# A nanobody against a lipocalin-like protein from Flavobacterium

A binding site that mixes oily side chains with charged ones poses a chemical problem: the binder has to cover the nonpolar surface without leaving nearby polar groups buried and unpaired. The site on this lipocalin-like domain-containing protein from Flavobacterium was of that kind. It comprised a helical stretch with acidic and hydrophobic residues side by side, a largely nonpolar loop with a lysine nearby, and an adjoining surface of strands.

Target sequence: MKKTLLLLLFFAAQNNFCNAQQSIKKGEIEVTEKNVSKKWVLEDIINPEKTKEEIAELKDMLSYVWLKFNEDKTYSKDFIIVIDGTWTLDKDKKTINTTDKKGKDTWTIHSLTKDRITLSLNDSKQKVVLKAG

Starting nanobody: QVQLQESGGGLVQPGGSLRLSCAASGDIFGILDMGWYRQAPGHQRELVAVKGYGGRTIYTESVKGRFTISRDNARKMVYLQMNSLKPEDTAVYYCNAYVIPSGGDIFDVDEYWGQGTQVTVSS

Residues were numbered sequentially along each chain, not by an antibody scheme. All structures were predictions, and every effect on binding was judged by scoring those predicted interfaces, not by measurement. Each mutant was made from the incumbent, the best design up to that point, and compared with it.

## The nonpolar loop and the strands

The first mutant, F29I/D33I, altered CDR1, one of the nanobody's three binding loops. Its F29 had rested on target F79, I80, I83 and K102, and its D33 on target M61. Computed binding went down. The complex could not be placed reliably, so there were no new contacts to read. Isoleucine may have been a poor stand-in for a flat ring, but either substitution could have been responsible.

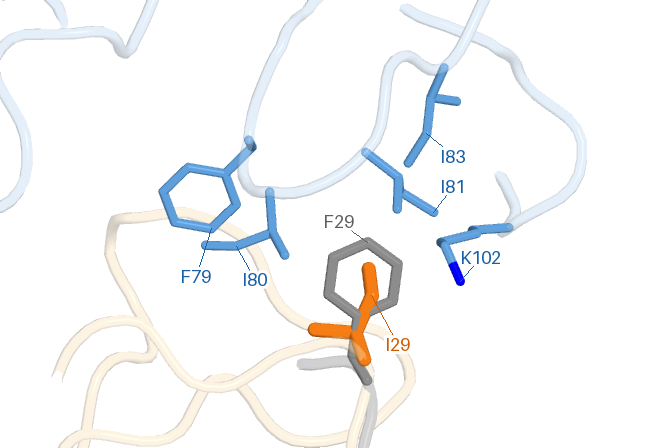
F29I near target F79, I80, I81, I83 and K102, with the old side chain in gray, the new one in orange and target residues in blue. Only one of the repeated predictions is pictured each time, with dashes for its possible hydrogen bonds; the discussion ignores those that don't recur across predictions.

F107Q changed a CDR3 phenylalanine that lay against target L121, Q126 and V128. This mutant scored below the incumbent, and its binding geometry was uncertain. A polar amide probably could not replace the ring on a mostly hydrocarbon surface.

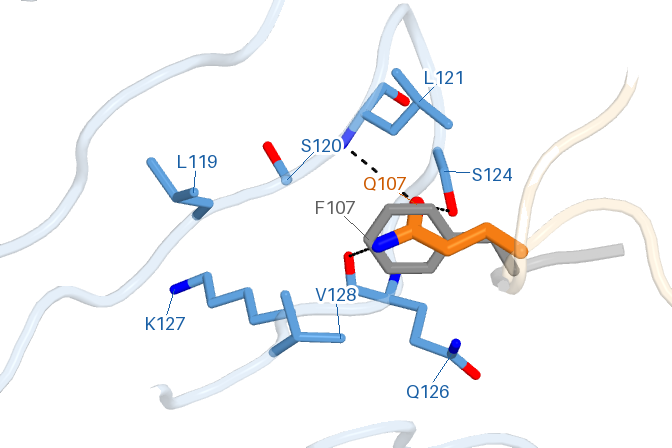
F107Q beside target L121, Q126 and V128.

In Y53L/G103S, the CDR2 tyrosine had leaned on target I80 and hydrogen bonded to its backbone, while G103 in CDR3 had only grazed target K102. The pair was predicted to weaken binding. No dependable pose emerged. Leucine could not have kept the tyrosine's hydrogen bond, and serine may have restricted CDR3, but the two effects were not separated. The starting design remained the incumbent.

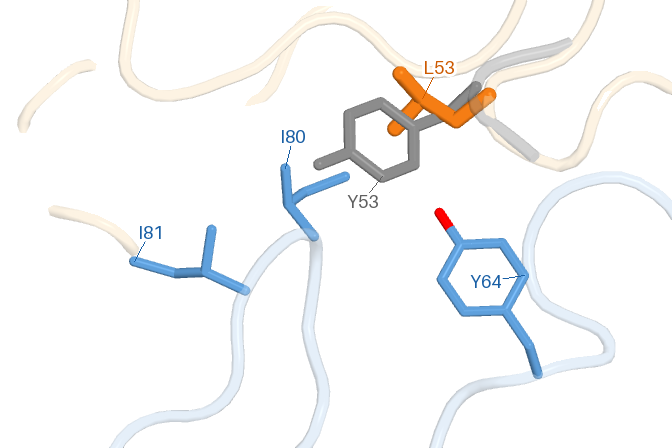
Y53L, with the mutant laid onto the earlier design's pose, near target Y64, I80 and I81.

## The acidic helix and its neighboring loops

Y53N/Y98K/I100Q replaced that same tyrosine along with two CDR3 residues. Binder Y98 had hydrogen bonded to target E57 and touched M61, and binder I100 had sat against target F79 and I80. Computed binding went up, and the triple mutant became the incumbent.

K98 now formed a salt bridge with E57 while still lying on M61. Lysine suited such a spot, since its hydrocarbon stem could cover methionine while its charged tip met glutamate. N53 moved against target Y64, Q100 kept contact with F79, and binder R56 and V109 both reached M61. The salt bridge was a plausible source of the gain, though no substitution was tested alone. The tyrosine's bond to I80 was evidently dispensable in this combination.

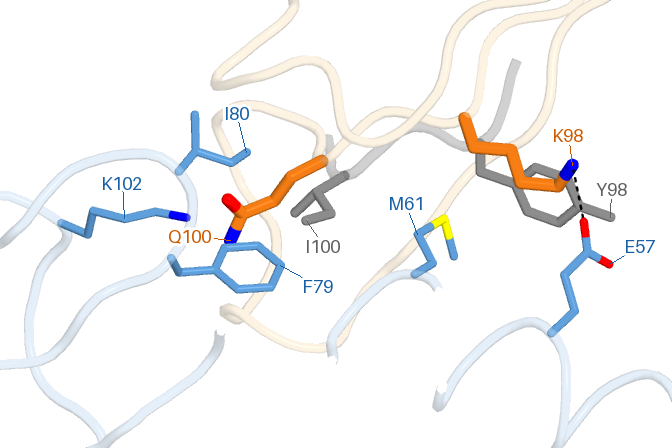
Y98K and I100Q with target E57, M61, F79, I80 and K102.

P101L exchanged a CDR3 proline that scarcely reached target K102. The mutant was a better predicted binder and was carried forward. Leucine made hardly any contact either, but its surroundings shifted. Binder V109 gained target L62, and binder D33 drew near the like-charged target E57. Meanwhile binder L32, R56 and I106 lost their contacts with target L62, M61 and W107, respectively. These changes did not readily explain the gain; removing proline's backbone constraint may have let the loop settle differently.

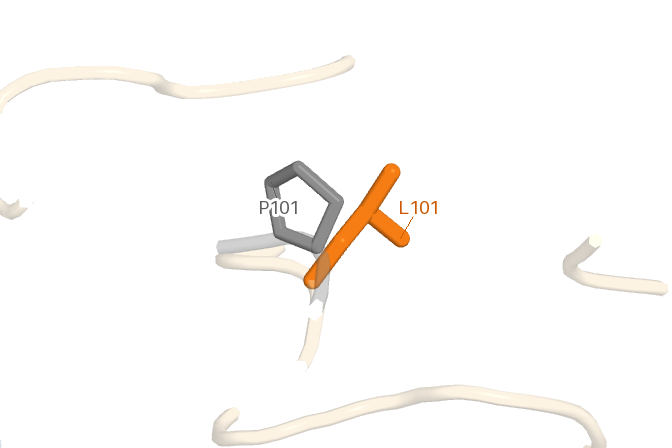
P101L, with no target residue close enough to be drawn.

R56N replaced the CDR2 arginine that lay along target D60 and formed a salt bridge with it. Computed binding fell sharply, and the model offered no trustworthy arrangement of the two chains. Asparagine, short and neutral, presumably lacked both the reach and the charge to engage the aspartate.

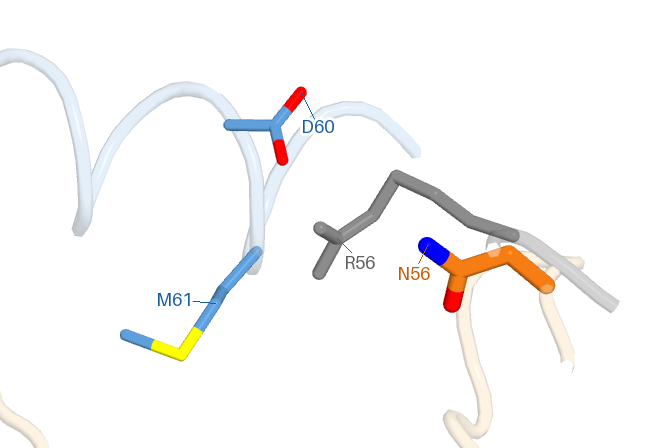
R56N beside target D60 and M61.

## Around target F79

I31L/Q100F paired a change at CDR1's I31, which only brushed target I80, with one at Q100, which by then touched target F79 and I80. It scored far below the incumbent, with no reliable pose. Phenylalanine might have seemed a natural partner for this nonpolar loop, but it may have been too bulky or lacked a needed polar group. A contribution from I31L could not be excluded.

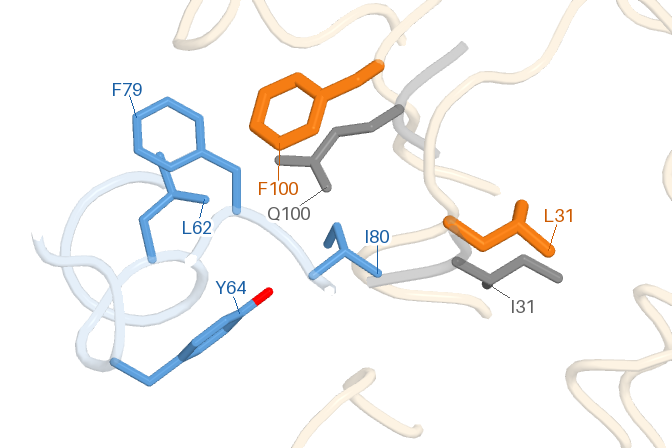
Q100F and I31L near target L62, Y64, F79 and I80.

F29H/D105G involved both CDR1 and CDR3. Binder F29 was then in contact with target F79, I81 and K102. Binder D105 touched target L121 and hydrogen bonded to N122, but also sat close to the target's own D105. The substitutions were predicted to strengthen binding, and this mutant took over as incumbent.

H29 lay on F79 and I80 and made hydrogen bonds to the F79 backbone and to K102. Histidine thus kept a flat ring while adding polar atoms. G105 made only glancing contact with F79, and the repulsion between aspartates was gone. Either substitution, or both, could have supplied the benefit.

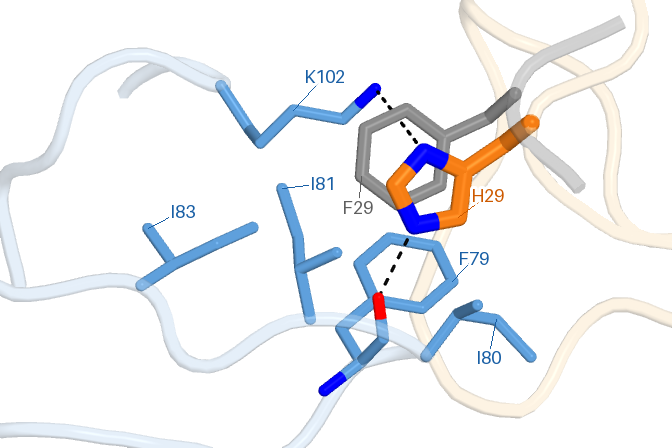
F29H among target F79, I80, I81, I83 and K102.

H29S/F107Y changed that histidine, with its ring contacts and hydrogen bonds, together with binder F107, which in this incumbent nestled among target L42, L62, V65, W107 and V128. The result was a much poorer predicted binder. S29 retained only a faint contact with K102, and Y107 lay on Q126 and V128, away from the rest of the hydrophobic cluster. Binder L32 gained target F79 and I80, and N53 bonded to target Y64, but Q100 lost a hydrogen bond to Y64 and K98 its packing against E57. Serine was probably too small, and tyrosine's hydroxyl may have been unwelcome in the cluster; their shares of the loss were unknown.

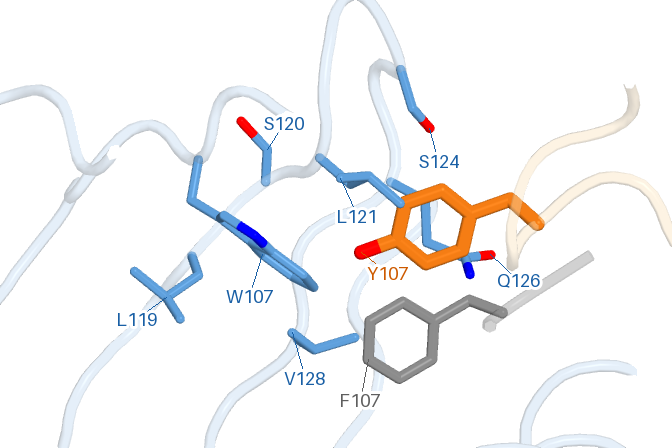
F107Y with target W107, L121, Q126 and V128.

Q100L altered only the glutamine that touched target F79 and hydrogen bonded to Y64. Predicted binding dropped steeply, and the pose could not be assigned with confidence. Leucine was of similar size but could not make that bond. Together with the phenylalanine mutant, this suggested that a polar tip mattered here, although the starting design had accommodated isoleucine in different surroundings.

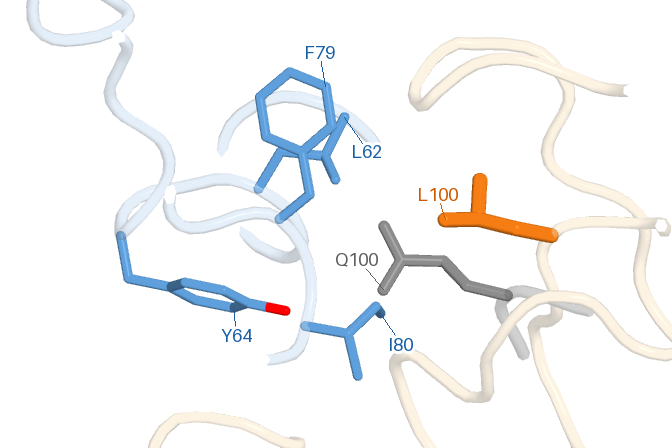
Q100L near target L62, Y64, F79 and I80.

## The hydrophobic cluster and the helix face

G104A/G105S/F107M added side chains to two CDR3 glycines, each just skimming target F79, and replaced the ring seated among target L42, L62, V65, W107 and V128. Computed binding went down by a wide margin, leaving no credible pose to inspect. The glycines may have allowed a turn that larger residues resisted, or flexible methionine may have filled the cluster less well than a rigid ring.

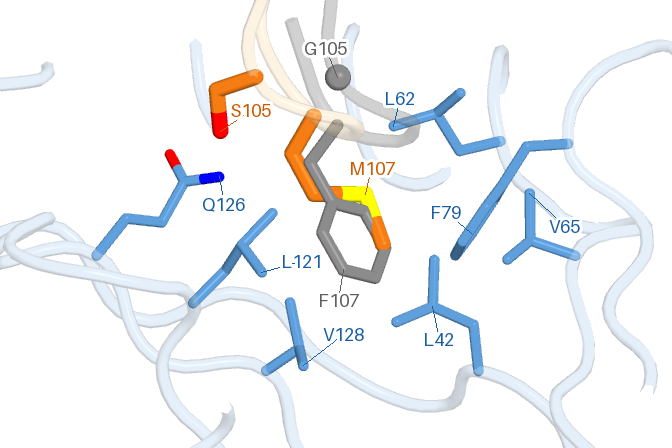
F107M and G105S with target L42, L62, V65, F79, L121 and V128.

L32I merely moved the branch point of a CDR1 side chain that touched target M61. It scored well below the incumbent. I32 actually contacted more of the target, adding L62 and I80, while binder N53 engaged Y64 and R56 reached M61. However, binder H29 lost its hold on F79 and I80, including the backbone hydrogen bond. Branching next to the backbone probably displaced CDR1, trading a well-placed histidine for less useful contacts.

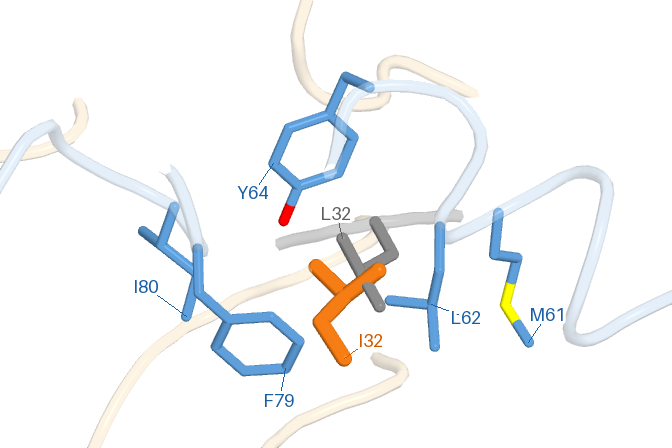
L32I near target M61, L62, Y64, F79 and I80.

D33S removed a binder aspartate that rested on target M61 close to the negative charge of E57. The substitution was predicted to weaken binding greatly. Serine hardly reached M61, and binder R56 stopped packing against target D60. Any relief from repulsion was apparently outweighed. The aspartate may have helped to position nearby binder side chains, though the contacts did not establish this.

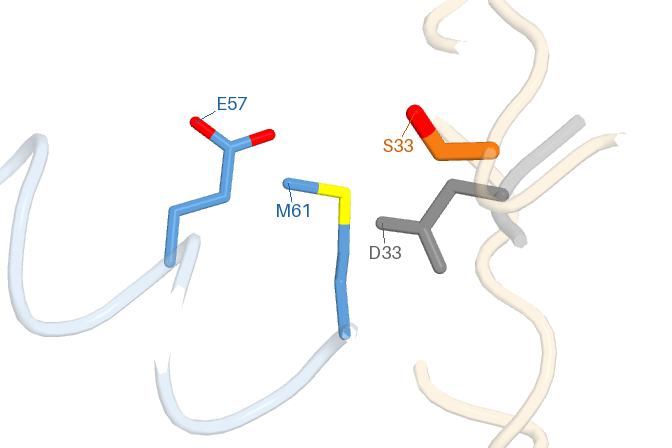
D33S beside target E57 and M61.

F107N put a small amide in place of the binder ring surrounded by target L42, L62, V65, W107 and V128. This was a far poorer predicted binder, and its placement was unresolved. As with glutamine, a polar side chain probably left the nonpolar surface inadequately covered.

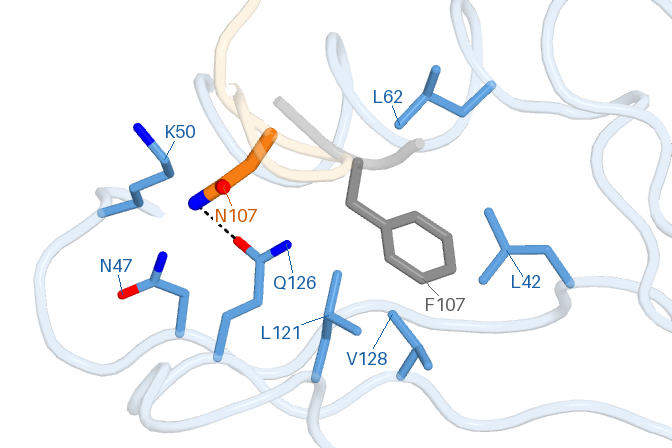
F107N with target L42, L62, L121, Q126 and V128.

R56H/V109F changed two binder residues facing the helix: the arginine paired with target D60, and a CDR3 valine fitted against target L58, M61 and L62. Computed binding went down heavily, and no convincing pose was found. Histidine, shorter and mostly neutral, was unlikely to preserve the salt bridge, and phenylalanine may have crowded the helix. Neither was tested separately.

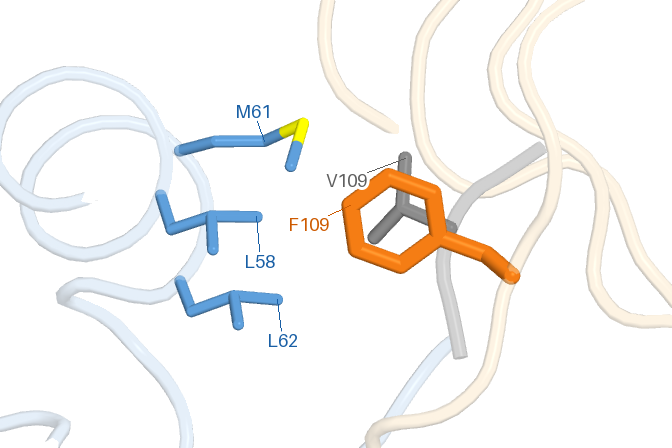
V109F against target L58, M61 and L62.

## What the target asked of a binder

The best design overall carried F29H/Y53N/Y98K/I100Q/P101L/D105G. It scored far above the starting nanobody in predicted binding, although its modelled interface was only moderately confident.

Final nanobody: QVQLQESGGGLVQPGGSLRLSCAASGDIHGILDMGWYRQAPGHQRELVAVKGNGGRTIYTESVKGRFTISRDNARKMVYLQMNSLKPEDTAVYYCNAKVQLSGGGIFDVDEYWGQGTQVTVSS

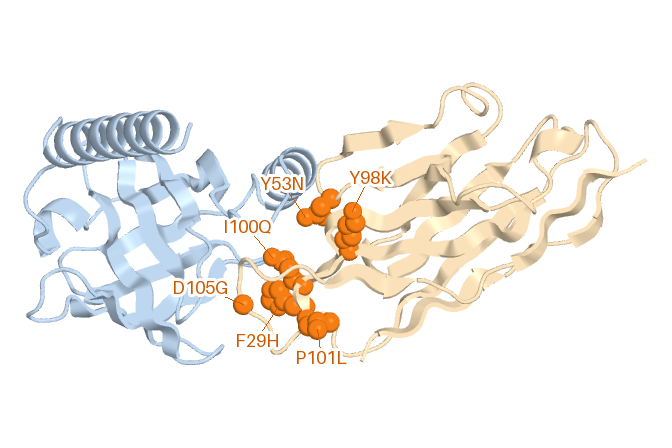
The final complex, with the target in pale blue, the binder in pale orange and the side chains that differ from the start as orange spheres.

Along the helix, the predictions favored long, positive binder side chains, with R56 facing target D60 and K98 facing E57. They also retained L32 and D33 against target M61, and the compact V109 against L58, M61 and L62. At the target's cluster of L42, L62, V65, W107 and V128, they favored phenylalanine at binder position 107, with binder I106 alongside on V65, K77 and F79.

Around target F79, the preferred side chains combined packing with hydrogen bonding: binder H29 reached the F79 backbone and K102, and Q100 reached Y64. Leucine was favored over proline at binder position 101, and the best design had glycines at 104 and 105. Support for H29, K98 and those glycines came only from combined substitutions.

The predictions argued against short, neutral residues at binder position 56, amides at 107, a purely nonpolar replacement for Q100, isoleucine at 32 and serine at 33. Above all, they favored a binder that covered the target's nonpolar patches while supplying partners for the polar groups at their edges.